# Side-chain swaps in a minibinder against an Arthrobacter DUF1326 protein

The target is a DUF1326 domain-containing protein from an unclassified Arthrobacter.

Target sequence: MPADNDRCNAALAFHVRRGEINGVDVGGLNVCVVADTPAVMGEGGWKVGVLMDAAASPEQAEALGKVFGGQLGGPMEGLGPLIGEMLGMESREFTYADEGRGHSVRIGGAVDMAVEDFVSPLDTTGAGVKVSGAGFPADTLAAGRAITSTVDAFGMAWDNAGKNSFSAPFAWSA

Starting binder: RFSIDYDFFVAYPINDNDIEVEVPPRGDGVEIERARLRWNDDGTATITVDYRDDGRSRRLVRTYRPAPRR

Structure prediction before any mutation:
Amino acid sequence: MPADNDRCNAALAFHVRRGEINGVDVGGLNVCVVADTPAVMGEGGWKVGVLMDAAASPEQAEALGKVFGGQLGGPMEGLGPLIGEMLGMESREFTYADEGRGHSVRIGGAVDMAVEDFVSPLDTTGAGVKVSGAGFPADTLAAGRAITSTVDAFGMAWDNAGKNSFSAPFAWSA
Amino acid sequence: RFSIDYDFFVAYPINDNDIEVEVPPRGDGVEIERARLRWNDDGTATITVDYRDDGRSRRLVRTYRPAPRR
């Protein structure tokens, strides 16, 4: 049974390797969805804000905003009924890095998040540890730990350093 | 219409205390029977792997300490 004052808060970082939205190329750009939800997430009432990569042109930002706002179908549309408050969208400078078993993003003044995937106990050469059944954004995610995870955005602030991390490459289309 | 390929990651504030995970076998003759991830009260994480190694049942337990801050 969840306590009413326990919250689930996360910054979901997305780095687009390549992509096209209604004819607009968005490869290389980043989006971060900042969410504060009940501990039982299916109860809805989520507070959600979107951080958009300042490197995006106006056309690119509009296109990404439609996908991550759930307007074009895809997995973000499925989250729509759970959102109780859309806190807005802000443009910020992103610095993203992929270090194989680790990922990081710094979003100017709002997010500092770095994660490191666990190495399998049986394989010190780099094999990972996976969790299946996650459901969003993909079923199978690499398990790890946050090295840093500070958020200060949309009137929300937290620090999840040392907690679970999950990561995967994935693709959306609609 | 859209199509995007992306890298995703998140730090999640609620730890599951004991979940099943997948680890690849290492080497011929190794077969994974089960593996579990447990988050401990002190903030460490423990992965326990039950496996067979050339027909003998074995267990490996590894506790992962927090990484140093960068």

All structures and effects on binding described here are computed, not measured.

## R65E

Binder Arg65, in a loop, hydrogen-bonds through its backbone to target Arg145. For the R65E variant, the predicted affinity holds steady relative to the parent, the best design so far. Glu65 makes the same backbone bond, which probably explains why reversing the charge matters so little. The swap is not kept.

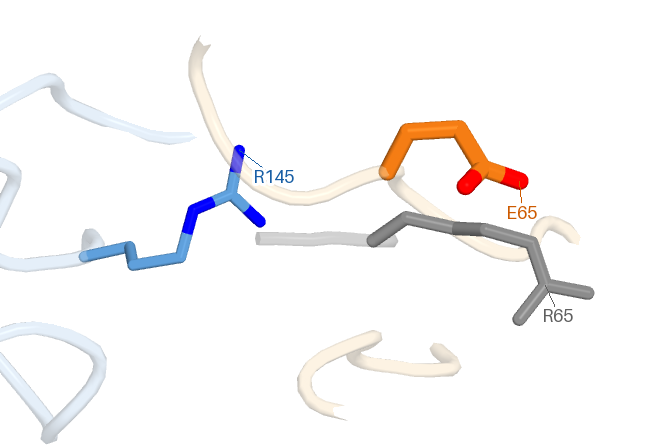
R65E beside target Arg145, with the old side chain gray, the new one orange and target residues blue. Dashes in these pictures mark polar contacts in a single prediction; a bond that most other predictions lack is treated as absent in the text.

## S3K, V21E and E22Y

Binder Ser3, on the first strand, pairs its backbone with target Glu20. On the second strand, Val21 touches target Val129, and Glu22 hydrogen-bonds to target Lys130 and Ser132. Together, these swaps appear unfavorable to predicted binding and are dropped. Lys3 adds contact with target Ser173, but Glu21 shifts to target Lys130, and Tyr22 meets target Val129 without either hydrogen bond. Loosening of the second strand is a plausible cause.

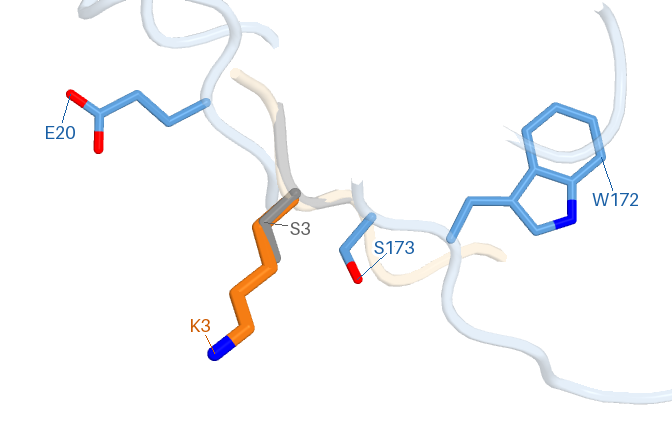
S3K with target Glu20, Trp172 and Ser173.

## D5Y

Binder Asp5 pairs its backbone with target Arg17 and Arg18 and forms a salt bridge with the latter. D5Y gives a better predicted binder, which becomes the parent. Tyr5 keeps the backbone bonds and lies against both arginines and target Pro169, Phe170 and Ala171. A ring spanning the two flanking target strands seems to be worth more than the salt bridge.

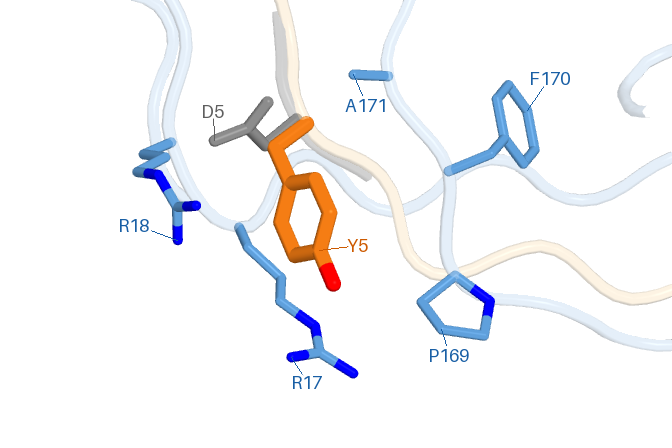
D5Y with target Arg17, Arg18, Pro169, Phe170 and Ala171.

## F8S and V21I

Binder Phe8 sits among target Leu12, Phe14, Pro137 and Phe170, while binder Val21 touches target Val129. Predicted binding after the two swaps is essentially unchanged, so the parent stays. Ser8 retains only target Phe14 from that group, along with the backbone bond to target Ala168, and Ile21 preserves the valine's contact. New contacts elsewhere, including a hydrogen bond from binder Asn17 to target Asn164, may offset the lost ring.

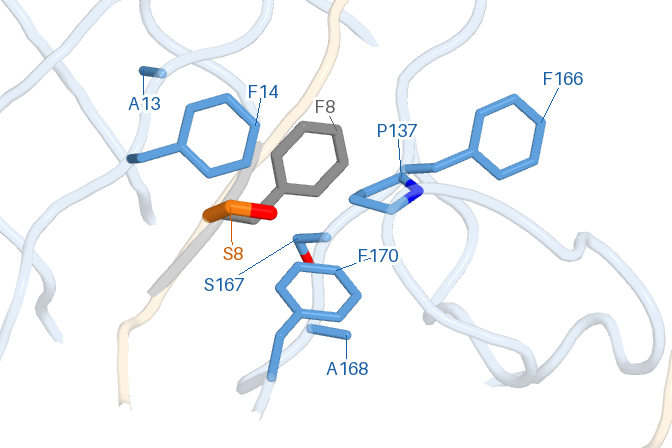
F8S with nearby target residues, including Phe14, Pro137, Ala168 and Phe170.

## V49Y

Binder Val49, on the fourth strand, only grazes target Pro121 and Leu122. Compared with the parent, V49Y is predicted to reduce affinity sharply and is set aside. Tyr49 presses against both residues and hydrogen-bonds to target Ser120, while binder Val23 loses touch with target Ser120 and Val129. The ring may be too bulky here, displacing a neighbor as it makes its own contacts.

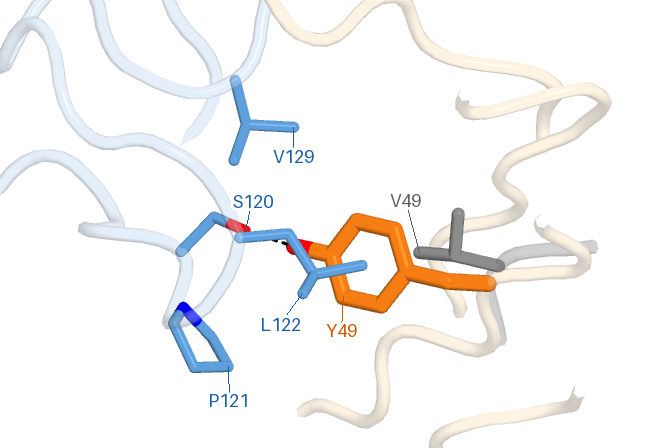
V49Y with target Ser120, Pro121, Leu122 and Val129.

## F8L

Binder Phe8 occupies the nonpolar patch of target Leu12, Phe14, Pro137 and Phe170. For the F8L variant, the predicted affinity declines, and phenylalanine stays. Leu8 reaches the same residues, although binder Tyr5 loses several partners. Since the candidate with the smaller Ser8 holds level and also loses some Tyr5 contacts, neither side-chain size nor these contacts readily explain the decline.

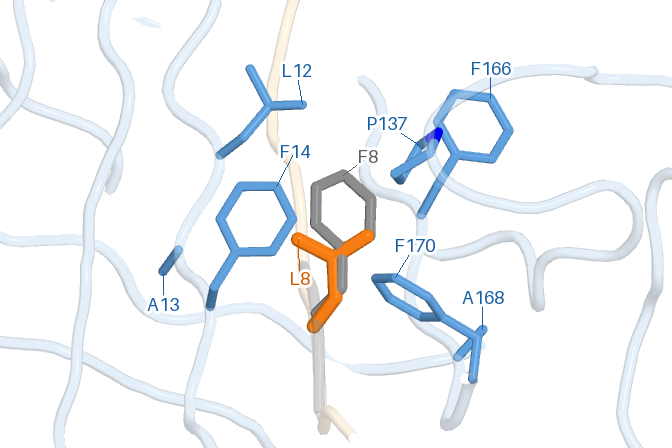
F8L with nearby target residues, including Leu12, Phe14, Pro137 and Phe170.

## I4R and P66T

Binder Ile4 rests on target Val16, Gly19, Ile21 and Val67, and binder Pro66, in the tail, brushes target Arg145. Placed in the parent, the pair seems inconsequential for predicted binding and is not adopted. Arg4 keeps target Ile21 and Val67 and the backbone bond to target Trp172. Thr66 hydrogen-bonds to target Arg145 and Gly162 and touches target Phe118. A gain in the tail could be masking a loss on the strand.

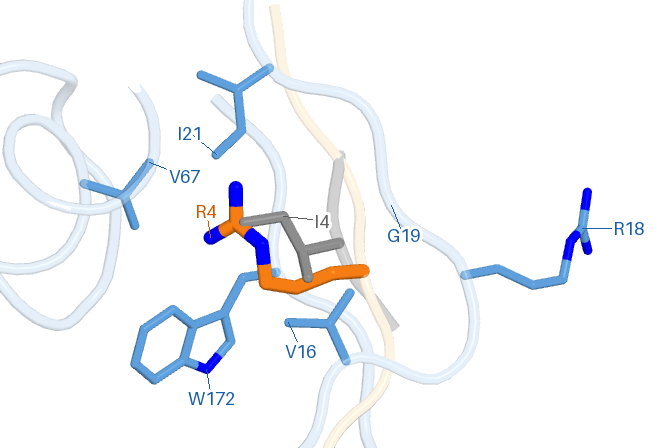
I4R with nearby target residues, including Val16, Ile21, Val67 and Trp172.

## A45L

Binder Ala45, on the fourth strand, touches target Phe118. A45L yields a worse predicted binder and is discarded. Leu45 extends to target Arg145, Lys163 and Asn164, but binder Trp39 loses target Phe118 and Phe166, and binder Ile47 loses target Val129. Alanine probably leaves room for these larger neighbors to settle.

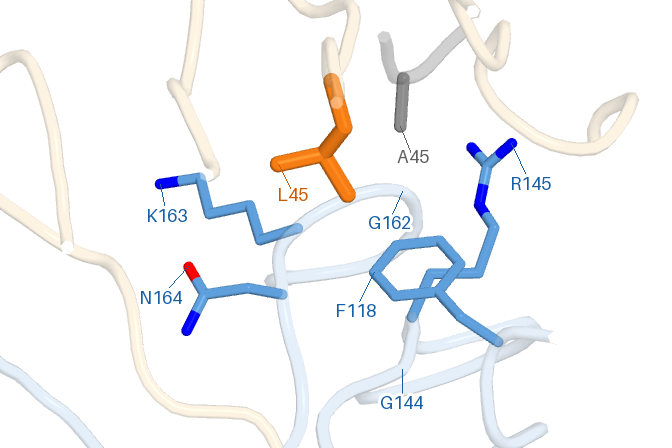
A45L with nearby target residues, including Phe118, Arg145, Lys163 and Asn164.

## V21A and P24A

Binder Val21 contacts target Val129, and Pro24, in the following loop, contacts target Ala127. Predicted binding after both swaps is reduced, and neither is retained. The alanines only skim the target, and binder Tyr12 and Ile14 lose hydrogen bonds to target Asn164. Reduced nonpolar contact is a likely cause, though the two effects cannot be separated.

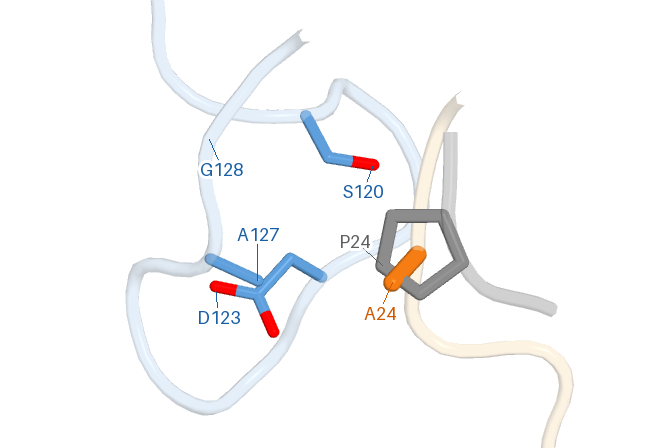
P24A with target Ser120, Asp123, Ala127 and Gly128.

## D7L and P66V

Binder Asp7 forms a salt bridge with target Arg17 and a hydrogen bond with target Tyr96, despite lying near target Asp98. Binder Pro66 lightly meets target Arg145. Relative to the parent, this candidate is predicted to lower affinity and is dropped. Leu7 keeps the backbone bond to target His15 but exchanges both side-chain interactions for contact with target Pro169. Val66 rests on target Arg145 and Ile147. The lost polar interactions are the likelier cost.

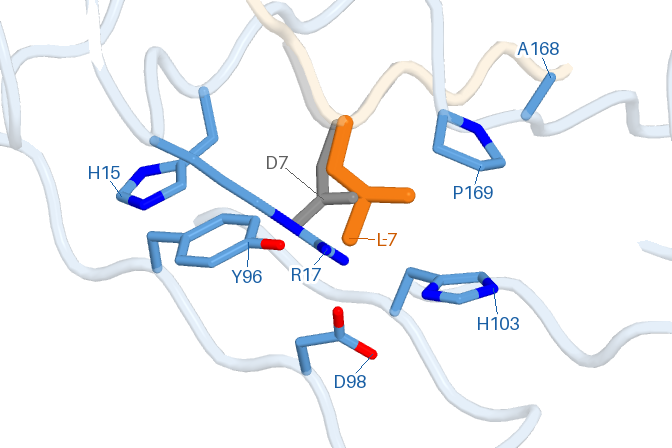
D7L with nearby target residues, including His15, Arg17, Tyr96, Asp98 and Pro169.

## Y6L, V10N and A11T

On the binder's first strand, Tyr6 contacts target Phe14, Val16, Phe68, Phe170 and Trp172, Val10 contacts target Leu12 and Phe166, and Ala11 contacts target Met113. For this triple variant, the predicted affinity improves, making it the new parent.

Leu6 stays against target Phe14, Phe170 and Trp172. Asn10 adds a hydrogen bond to the backbone of target Phe166. Thr11 pairs its backbone with target Ala11, hydrogen-bonds to target Ser149 and touches target Ala146. The added bonds may secure this end of the strand, but no swap can be credited alone.

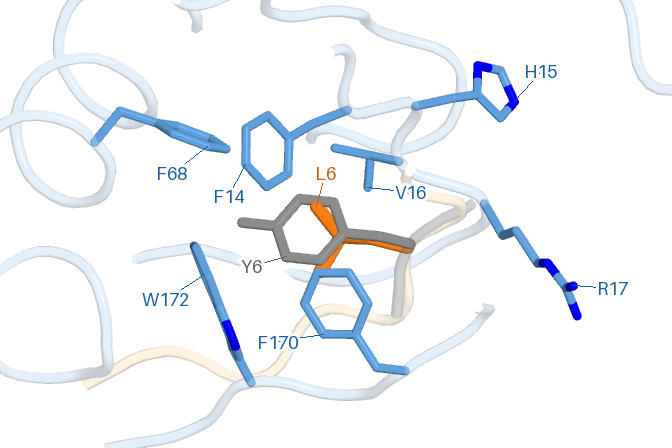
Y6L with nearby target residues, including Phe14, Val16, Phe68, Phe170 and Trp172.

## S3R and I32V

Binder Ser3 pairs its backbone with target Glu20, and Ile32, on the third strand, has marginal contact with target Leu122. These swaps appear favorable to predicted binding, and both pass into the parent. Arg3 keeps the pairing and reaches target Ser173, while Val32 remains marginal. Arginine could suit the nearby acidic glutamate, but no salt bridge appears, and Lys3 reaches the same serine in a poorer candidate. The source of the gain is unclear.

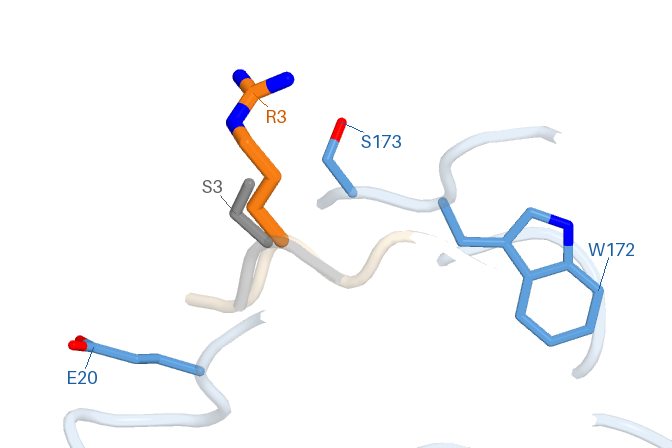
S3R with target Glu20, Trp172 and Ser173.

## R3I, E20Q and V49H

Binder Arg3 meets target Glu20 and Ser173, binder Glu20 grazes target Val131, and binder Val49 now rests on target Leu122. The combination gives a much worse predicted binder and is not kept. Ile3 preserves the arginine's contacts and Gln20 stays peripheral, but His49 has no lasting hold on the target. Together with V49Y, this suggests that position 49 accommodates rings poorly, although the other swaps may contribute.

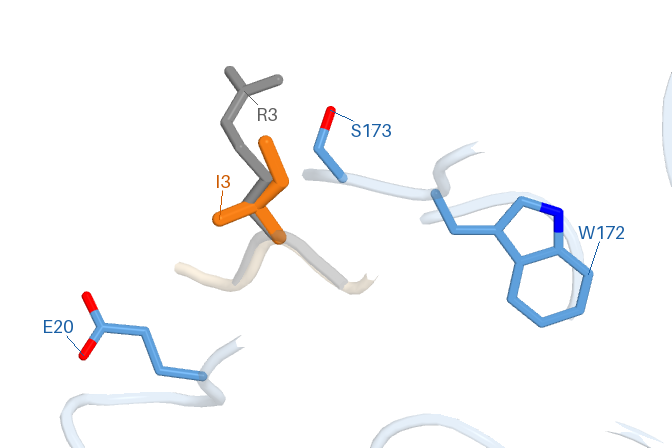
R3I with target Glu20, Trp172 and Ser173.

## N17S and R70K

Binder Asn17, in a loop, has no persistent target partner in this parent, and the terminal Arg70 touches target Thr148. Predicted binding after these swaps is weaker, so the parent stands. Neither new residue holds a target contact, and binder Tyr12 trades target Asn9 and Asn160 for Ala10 and Phe166. The lost tail contact or the rearranged loop may matter, but neither clearly accounts for the result.

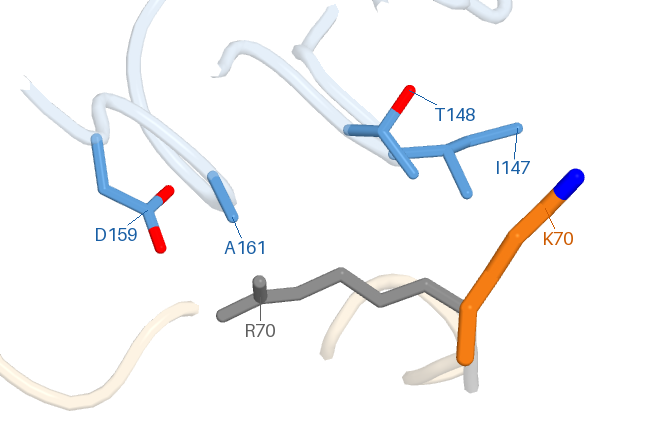
R70K with target Ile147, Thr148, Asp159 and Ala161.

## P13Y and A45E

Binder Pro13, just beyond the first strand, lies against target Phe166, and binder Ala45 touches target Phe118. Compared with the parent, the pair is predicted to cut affinity substantially and is discarded. Glu45 gains a salt bridge with target Arg145, but Tyr13 only brushes target Cys8, and target Phe166 loses side-chain contact with binder positions 10 and 13. Removing proline may unsettle the loop, and glutamate, like leucine, may be too large for position 45.

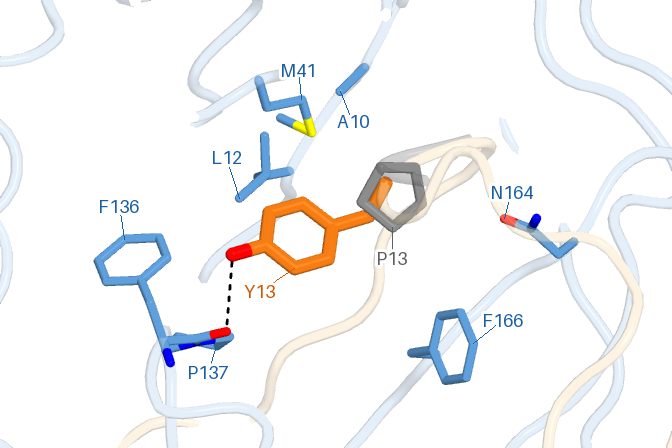
P13Y with nearby target residues, including Ala10, Leu12, Asn164 and Phe166.

## R26E, I47Q and A67T

Binder Arg26 touches target Leu122, binder Ile47 rests on target Pro121 and Val129, and binder Ala67 meets target Arg145 and Ile147. For this variant, the predicted affinity falls steeply, and the swaps are dropped. Glu26 and Gln47 both disengage, while Thr67 moves to target Arg101 and hydrogen-bonds to target Asp117. Polar glutamine is probably a poor match for the nonpolar surface that isoleucine covers, though it is not tested alone.

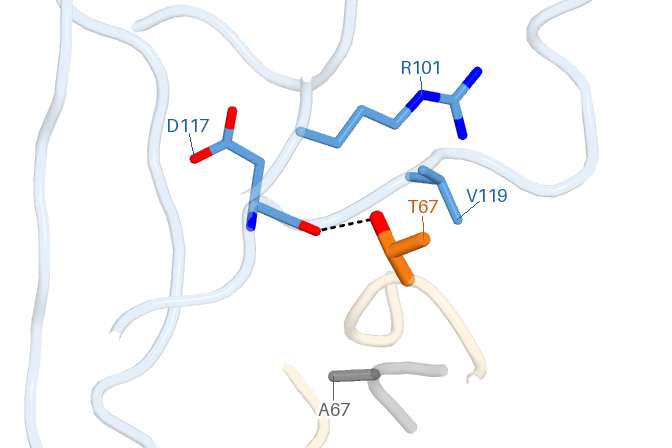
A67T with target Arg101, Asp117 and Val119, the old binder overlaid on the new pose.

## E20Y and I47A

Binder Glu20 sits at the edge of target Val131, and binder Ile47 spans target Pro121 and Val129. In the parent, these swaps appear strongly unfavorable to predicted binding and are not adopted. Tyr20 gains contact and a backbone bond with target Ser132, but Ala47 no longer reaches the target. Both candidates that replace Ile47 lose its contacts and fare much worse, which points to a need for nonpolar bulk there.

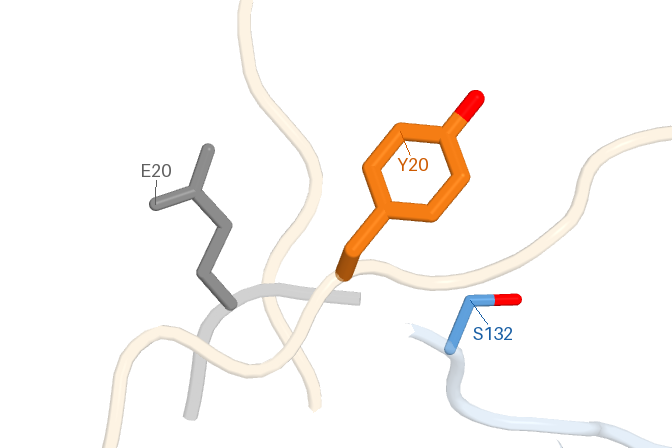
E20Y with target Ser132, the old binder overlaid on the new pose.

## The final design

The best design overall carries S3R, D5Y, Y6L, V10N, A11T and I32V. It is predicted to bind far better than the starting binder, and its interface is modelled with confidence.

Final binder: RFRIYLDFFNTYPINDNDIEVEVPPRGDGVEVERARLRWNDDGTATITVDYRDDGRSRRLVRTYRPAPRR

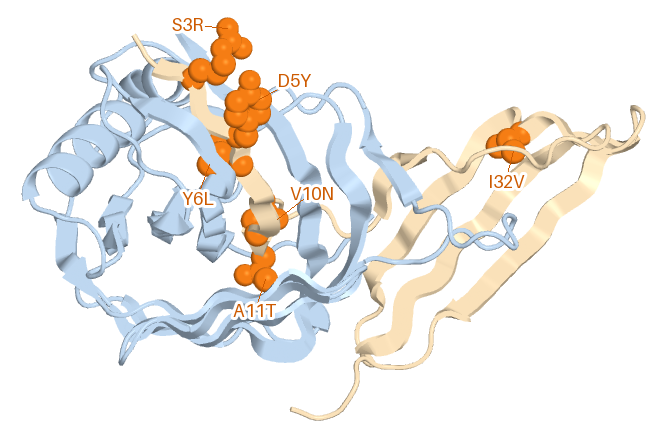
The final complex, with the target pale blue, the binder pale orange and side chains that differ from the start as orange spheres.

## What the predictions favor

The predictions favor a first binder strand that pairs through its backbone with two target stretches, Ala11 to Asn22 and Asn164 to Ala174. Along it, tyrosine at position 5 is the only improvement traced to a single swap. Phe2 and Phe9 make broad, largely nonpolar contacts but are never varied. Position 8 prefers phenylalanine to leucine, and Asp7 appears worth keeping beside target Arg17. Leu6 with the hydrogen-bonding Asn10 and Thr11 is favored as a group, as is Arg3 with Val32.

A second patch, around target Phe118, Pro121, Leu122 and Val129, appears to want closely fitted nonpolar side chains: isoleucine at binder position 47, valine at 49, valine or isoleucine at 21, and a small alanine at 45 that leaves room for Trp39. The binder's loop prolines, 13 and 24, are best retained, though each is replaced only alongside another swap.

The predictions disfavor rings at position 49, larger residues at 45, and small or polar residues at 47. Extra contacts, even a new hydrogen bond or salt bridge, are a poor guide when neighboring binder residues lose their own hold on the target.